A phenylalanine stands out from a helix of the flagellar protein FliJ from Treponema, with a second phenylalanine one turn away and several glutamines nearby. This helical surface is the target for a nanobody. Every structure and every verdict on binding here comes from computation, not from experiment.

Target sequence: MKKFQFELEEILNIRKFEQQQAEIELGKALASENEIQSKLNALAMQQASVQKQMSGSTDFYDITNANQFYAFVRNQSECLLNELAKAKLISDEKRSILKEAMQKVDSLEKLKEQQLEEYKVALIHEEDNELDDIVTSRFNPNQQ

Starting nanobody: EVQLVESGGGLVQAGGSLRLSCVASGITISDDAMAWYRQPPGNERDWVATIYRGLLVYADSVKGRFTVSRDNAKNTLYLQMNSLEPEDTATYYCWDLDNLIWGQGTLVTVSS

Backbone model:
């Protein structure tokens, strides 16, 4: 009996390569998203720290300068939030592409598992037929 | 192209002083909101100080020891660090809040 061979093995390898490329692209998109989030976290930390430093101040110049800084930070945060929304749309798109690529690989892997099981069953039947042929040959040696 | 480059880091004994520089190229930082951050080994970046127009503020851990200044003719932001402690060991970054860009960092190691 021939060794098990999966006829779509080359296609499976291509789909695995496509999945790997989709994983790389998602990784790049998530890295960009995380960088924007890190900048937002840094701005939030800075605003909180300045608010703590200015707590209880009644100096007109301190209050005025701090309020101008808070407005500036708010504007920069709004810019970053817009960039984050765009980055999240990109990562969502790359995640969807990866899920589709994973499904294409999974469907061929399941087909390969099914064909391997069918091969194992066929191997058992071939062994049974060989035993039957041996018994028949010993019983009727002149019969073809 | 547009970048911030920190320098002046190194190894110094506790109680010593260092002056860090952040030189901007491709942009002018004379009116920008600027900050210094530091990242201790194995930890997240922590805020150190901010300069914004007439506002100069410092983290409690460095207040009285560190001074931020800028030289507009050289397009450079400075961090003067005095009375350094081992806890000040970190990579120091400058950050331009107007352009939202980081420098590459300069390592400061304070030995006890």
């Amino acid at each position: 009996m021939k060794k098990f061979q999966f006829e779509l093995e080359e296609i499976l390898n291509i789909r695995k390569f496509e999945q790997q490329q989709a994983e790389i692209e998602l990784g790049k998109a998530l890295a960009s998203e995380n960088e924007i989030q890190s900048k937002l976290n840094a701005l939030a930390m800075q605003q909180a720290s300045v608010q703590k430093q200015m707590s209880g101040s009644t100096d007109f110049y301190d209050i005025t300068n701090a309020n101008q800084f808070y407005a500036f930070v708010r504007n920069q945060s709004e810019c970053l939030l817009n960039e984050l929304a765009k980055a999240k749309l990109i990562s969502d798109e790359k995640r969807s592409i990866l899920k589709e690529a994973m499904q294409k690989v999974d469907s061929l892997e399941k087909l390969k598992e099914q064909q391997l099981e069918e091969y194992k069953v066929a191997l058992i039947h071939e062994e049974d037929n060989e035993l039957d042929d041996i018994v028949t040959s010993r019983f009727n040696p002149n019969q073809q | 192209e547009v970048q911030l480059v920190e320098s002046g880091g190194g190894l110094v004994q506790a109680g010593g002083s260092l002056r860090l520089s952040c030189v901007a190229s491709g942009i002018t930082i004379s009116d920008d909101a600027m900050a210094w951050y530091r990242q201790p080994p194995g930890n997240e970046r922590d805020w150190v100080a901010t300069i914004y127009r007439g506002l100069l503020v410092y983290a409690d851990s460095v207040k009285g020891r560190f001074t931020v200044s800028r030289d507009n003719a050289k397009n450079t932001l400075y961090l003067q660090m005095n009375s350094l402690e081992p806890e000040d060991t970190a990579t120091y970054y400058c950050w331009d809040l107007d352009n939202l860009i980081w420098g590459q960092g300069t390592l400061v190691t304070v030995s006890s």

Residues are numbered sequentially along each chain, not by an antibody scheme. Each mutant is compared with its parent, the best design so far.

Problem. The binder's Asn99, in CDR3, has no steady contact with the target. Assume N99A is introduced. Is binding predicted to drop?

Solution. No, it is predicted to rise, and this mutant becomes the parent. Ala99 makes no steady contact either, and the binder's Tyr37 loses a hydrogen bond to the target's Gln46, so the contacts do not explain the gain.

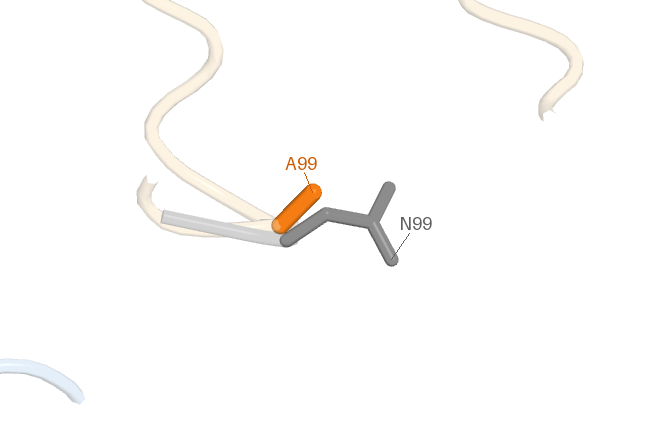
N99A, with no target residue near enough to draw; close-ups show old side chains in gray, new ones in orange and target residues in blue. Throughout, dashed lines are the polar contacts of just the one model drawn; the text follows the consensus of the predictions, so the two can differ.

Problem. Gly54, in the binder's CDR2, only grazes the target's Asn65. Does G54S loosen the predicted hold?

Solution. No, the modelled hold is about the same, and the parent stays. Ser54 hydrogen-bonds to Asn65, but the binder's Trp95 leaves the target's Ala42. A surface hydrogen bond may earn little because water could supply one anyway.

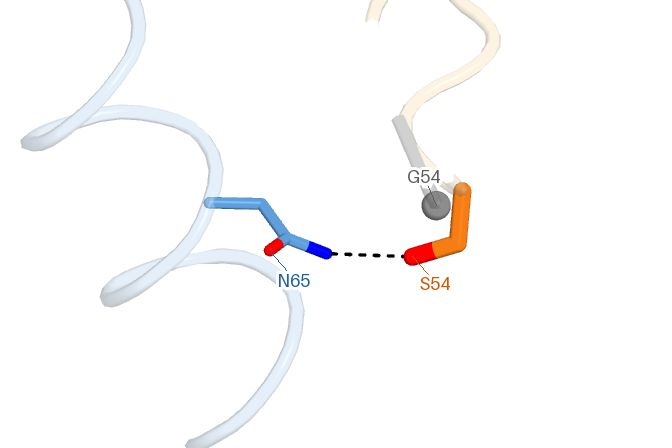
G54S beside the target's Asn65.

Problem. In CDR2, Arg53 hydrogen-bonds to the target's Gln68, and Tyr58 makes a backbone hydrogen bond with the target's Gln53. What would R53L/Y58R do to engagement?

Solution. Engagement is predicted to weaken, so the mutant is set aside. Leu53 has no steady partner and Arg58 merely brushes the target's Met54. The binder shifts, pulling framework residues Tyr37 and Trp47 off the target's Ala42 and Met45, respectively. That reseating may be the cost, though neither substitution can be singled out.

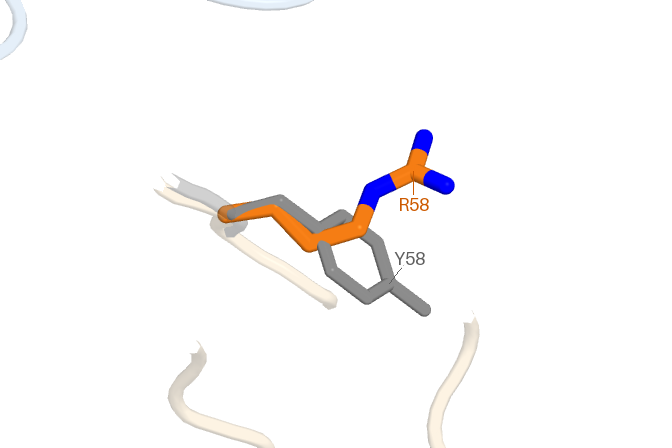
Y58R, with no target residue near enough to draw.

Problem. The binder's Ala33, in CDR1, rests on the target's Phe72, while Tyr52, in CDR2, lies against the target's Gln68, Phe69 and Phe72. With A33G/Y52F, is binding predicted to drop?

Solution. No, it is predicted to rise, and both substitutions pass into the new parent. Gly33 gives up its contact, Phe52 keeps all three, and the binder's Leu97 now reaches the target's Val73. Trimming a methyl and a hydroxyl may let the surfaces settle closer, but the credit cannot be divided.

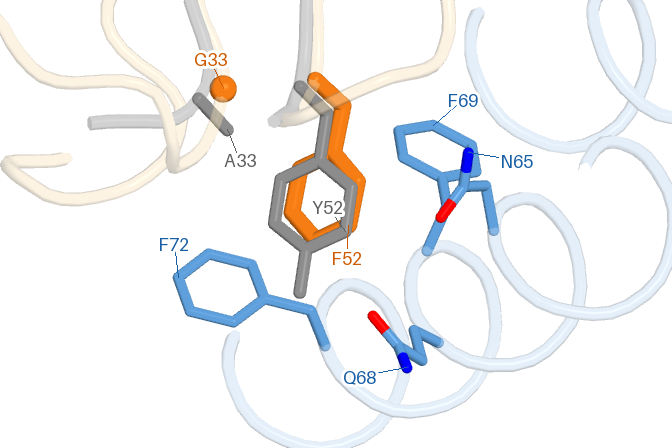
A33G/Y52F with the target's Gln68, Phe69 and Phe72.

Problem. Phe52 now covers those three target residues, and CDR3's Asp98 touches the target's Phe72 and makes a backbone hydrogen bond with its Gln76. Does F52L/D98E reduce the predicted hold?

Solution. Yes, the modelled hold is reduced, and the parent stays. Glu98 preserves the aspartate's contacts, but Leu52 retains only Phe69, which the binder's Thr50 and Leu55 no longer touch. The missing ring is the likelier cause, since leucine offers less flat surface.

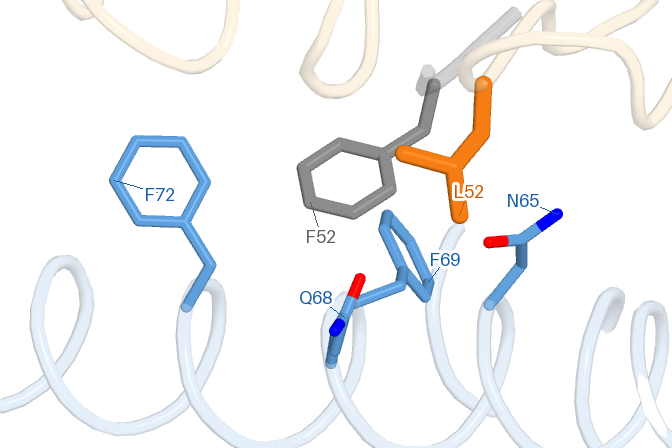
F52L with the target's Gln68, Phe69 and Phe72.

Problem. Leu100, in CDR3, nestles against the target's Leu43, Gln76 and Leu80 and makes a backbone hydrogen bond with its Lys39. What follows from L100P?

Solution. Predicted engagement hardly changes, and the parent is kept. Pro100 trades those contacts for one with the target's Glu35. The binder's Leu97 takes over the backbone bond to Lys39 and leans on Gln76, so the loop apparently compensates.

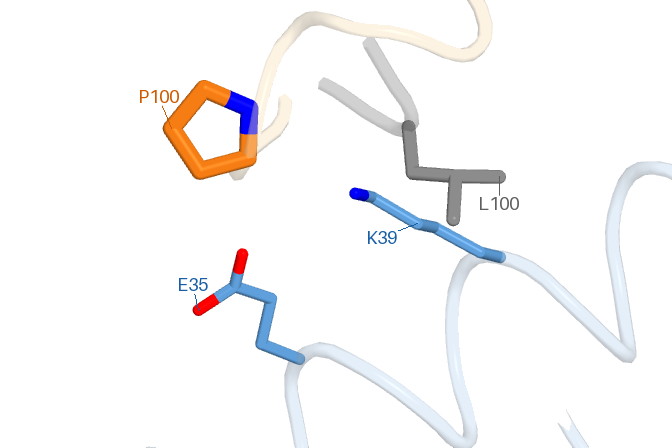
L100P with the target's Glu35 and Lys39.

Problem. The binder's Asp98 meets the target's Phe72 and Gln76, and Leu100 meets its Lys39, Leu43, Gln76 and Leu80. Assume D98N/L100F is introduced. Is binding predicted to drop?

Solution. Yes, it is predicted to drop, so neither substitution is kept. Asn98 lacks the backbone bond to Gln76, and Phe100 presses on Lys39 instead of Leu43. Either the lost bond or an awkwardly large ring could be responsible.

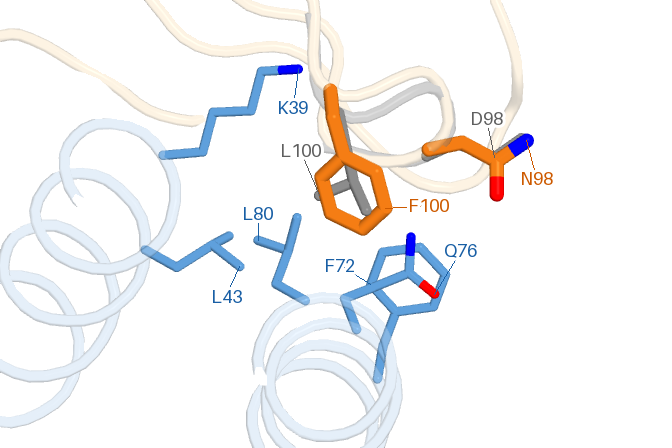
D98N/L100F with the target's Lys39, Leu43, Phe72, Gln76 and Leu80.

Problem. The binder's Phe52 spans the target's Gln68, Phe69 and Phe72, and Arg53 hydrogen-bonds to Gln68. Would F52Y/R53G slacken the predicted hold?

Solution. No, the computed hold is essentially unaffected, and the parent stays. Tyr52 makes the same three contacts, while Gly53 makes no steady one. Either ring seems to serve, and the arginine's bond looks dispensable.

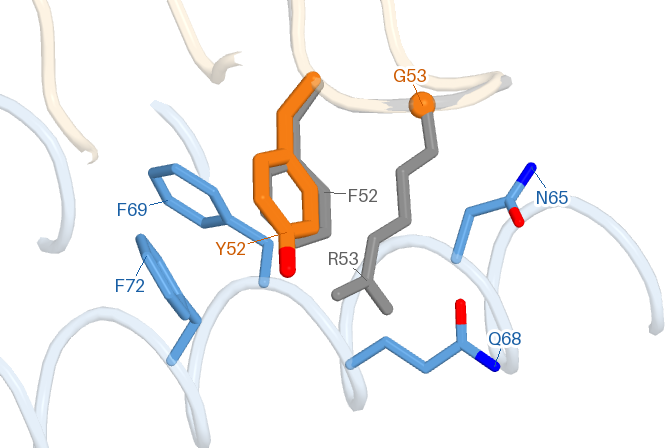
F52Y/R53G with the target's Gln68, Phe69 and Phe72.

Problem. CDR2's Leu55 lies against the target's Met54, Asn65 and Phe69, while CDR3's Leu100 meets its Lys39, Leu43, Gln76 and Leu80. How would L55N/L100V affect engagement?

Solution. Engagement is predicted to be far weaker, and the mutant is dropped. No reliable bound arrangement emerges, so there are no new contacts to read. Making one leucine polar and shortening the other plausibly undermines two hydrophobic patches at once.

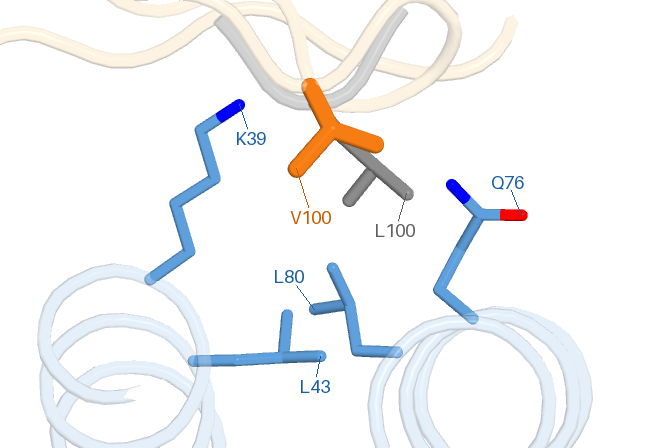
L100V with the target's Lys39, Leu43, Gln76 and Leu80.

Problem. The binder's Phe52 sits against the target's Gln68, Phe69 and Phe72. If F52M is introduced alone, is binding predicted to drop?

Solution. Yes, it is predicted to drop sharply, and Phe52 stays. Met52 touches the target's Val50 and Phe69 but misses Gln68 and Phe72. As with leucine here, the binder's Thr50 and Leu55 come off Phe69. Hydrophobicity alone seems insufficient: a rigid ring probably organizes the whole cluster.

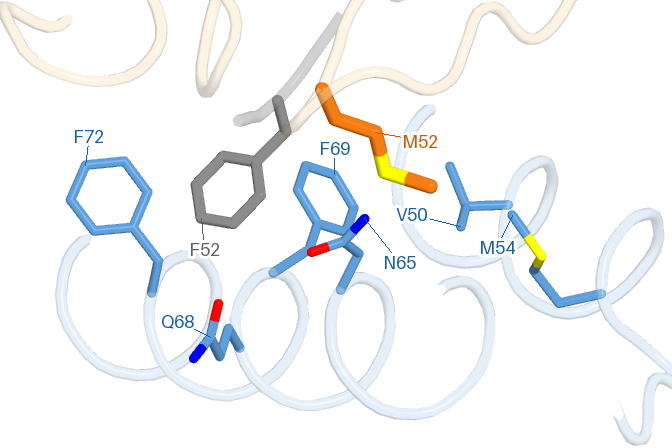
F52M with the target's Val50, Gln68, Phe69 and Phe72.

Problem. In CDR2, Thr50 hydrogen-bonds to the target's Gln46 and touches its Phe69, and Gly54 makes a backbone hydrogen bond with its Asn65. Does T50L/G54L reduce the predicted hold?

Solution. Yes, the modelled hold is reduced, and the parent remains. Leu50 keeps Phe69 but has no hydroxyl for Gln46, and Leu54 has no steady contact. Depriving the glutamine of a polar partner may be costly, though the paired substitutions leave this open.

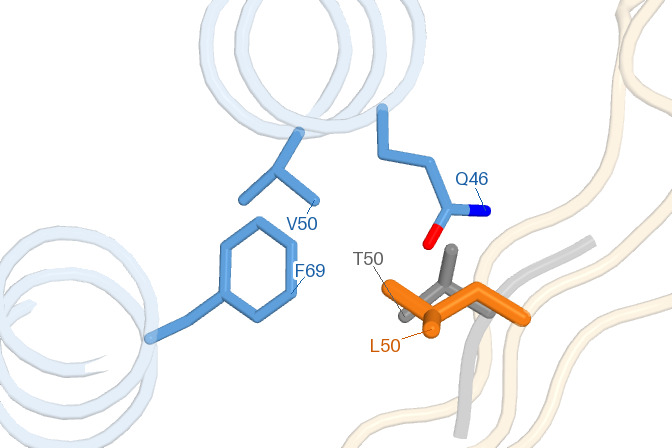
T50L with the target's Gln46, Val50 and Phe69.

Problem. The binder's Leu55 touches the target's Met54, Asn65 and Phe69, and Leu100 touches its Lys39, Leu43, Gln76 and Leu80. What would L55Y/L100I do to engagement?

Solution. Predicted engagement is far weaker, so both leucines stay. Tyr55 exchanges Phe69 for the target's Asp62, and Ile100 loses Leu43. Each abandons a hydrophobic partner, suggesting that shape matters at one position or both.

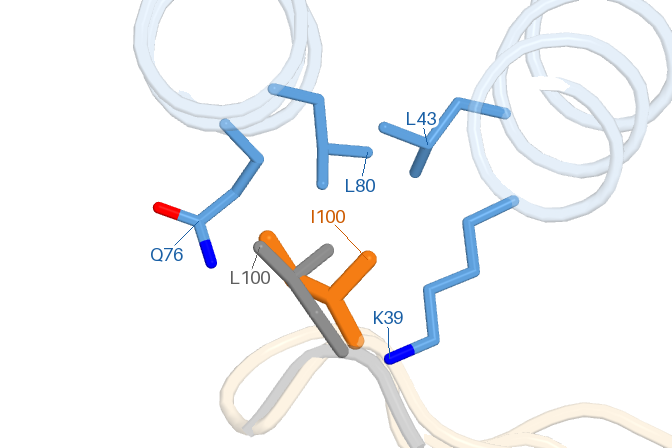
L100I with the target's Lys39, Leu43, Gln76 and Leu80.

Problem. CDR1's Asp32 touches the target's Phe72. CDR3's Leu97 lies among the target's Leu43, Phe69, Phe72 and Val73 and makes a backbone hydrogen bond with its Gln76. Assume D32H/L97N is introduced. Is binding predicted to drop?

Solution. No, it is predicted to rise, making this the new parent. His32 has no steady contact. Asn97 sheds the hydrophobic contacts, keeps the Gln76 bond and hydrogen-bonds to the target's Gln46. The binder's Tyr37 replaces Trp95 as another Gln46 partner, and its Trp102 bonds to the target's Ser38. A better polar network may outweigh the lost packing, although removing the charge at position 32 could also contribute.

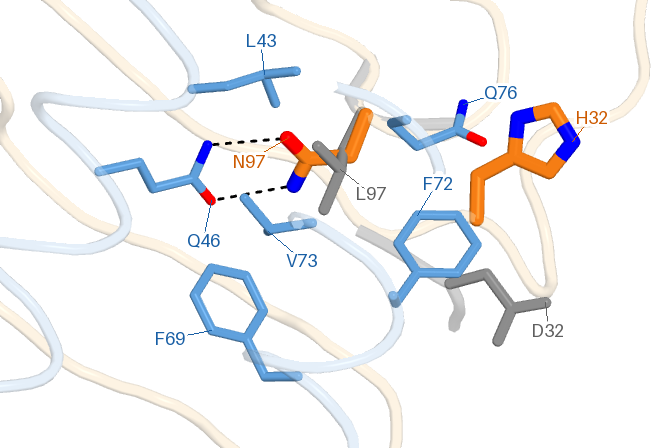
D32H/L97N with the target's Leu43, Gln46, Phe69, Phe72 and Gln76.

Problem. In this parent, the binder's Gly54 just skims the target's Asn65. Does G54L alone loosen the predicted hold?

Solution. No, the modelled hold is about level, and glycine stays. Leu54 also only skims Asn65. The position appears tolerant, which points to T50L as the trouble in T50L/G54L, although that mutant had a different parent.

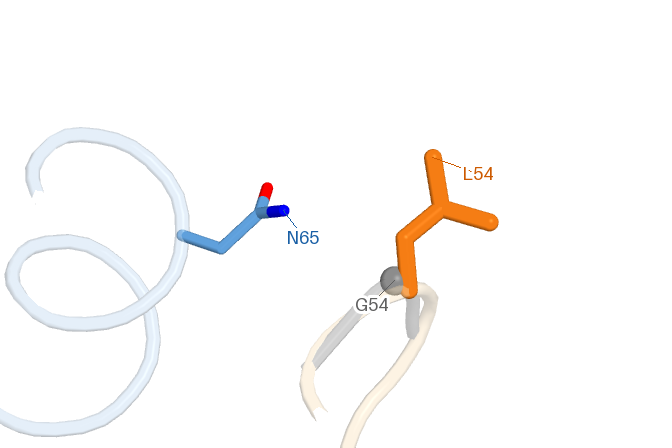
G54L beside the target's Asn65.

Problem. The binder's Leu100 now rests on the target's Gln76 and Leu80, keeping its backbone bond with the target's Lys39. What does L100R mean for engagement?

Solution. Engagement is predicted to be far weaker, with no dependable bound arrangement, and the parent stands. A long, positively charged side chain probably suits neither greasy Leu80 nor nearby Lys39. Proline, tolerated here earlier, brings no such charge.

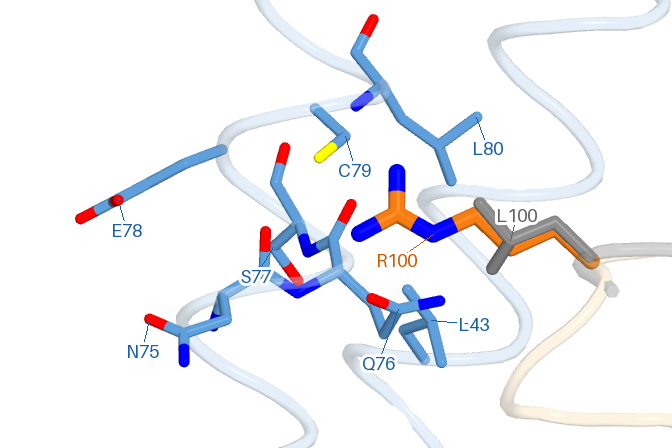
L100R with the target's Leu43, Gln76 and Leu80.

The best design overall carries D32H/A33G/Y52F/L97N/N99A. It is predicted to bind far better than the starting nanobody, though confidence in its modelled interface is only moderate.

Final sequence: EVQLVESGGGLVQAGGSLRLSCVASGITISDHGMAWYRQPPGNERDWVATIFRGLLVYADSVKGRFTVSRDNAKNTLYLQMNSLEPEDTATYYCWDNDALIWGQGTLVTVSS

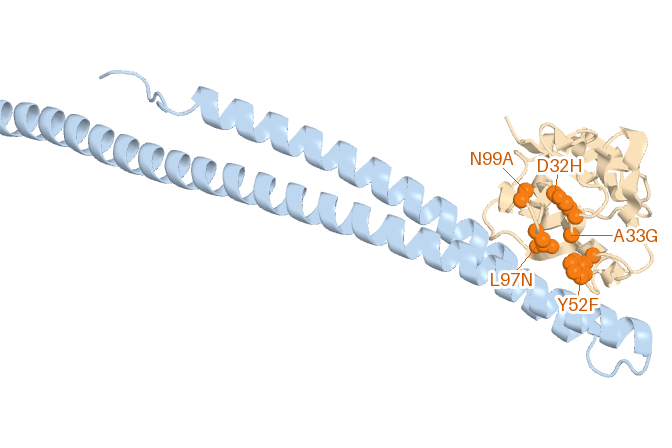
The final complex, with the target pale blue, the binder pale orange and side chains that differ from the start as orange spheres.

The predictions favor an aromatic ring at binder position 52, spanning the target's Gln68, Phe69 and Phe72, with Leu55 alongside on the target's Met54 and Phe69. Around the target's Gln46 they favor hydrogen-bonding partners: the binder's Tyr37, Thr50 and Asn97. In the best model, backbone bonds tie binder residues 97 and 98 to the target's Gln76, and Leu100 covers its Leu80. The binder's Trp47, Trp95 and Trp102, never varied, line the target helix running from Ser38 to Gln53.

Binder positions 53 and 54 appear forgiving, and alanine is favored over asparagine at 99. The predictions argue against methionine at 52, arginine at 100 and, less certainly, leucine at 50 or 52. They also disfavor replacing Leu55 and Leu100 together.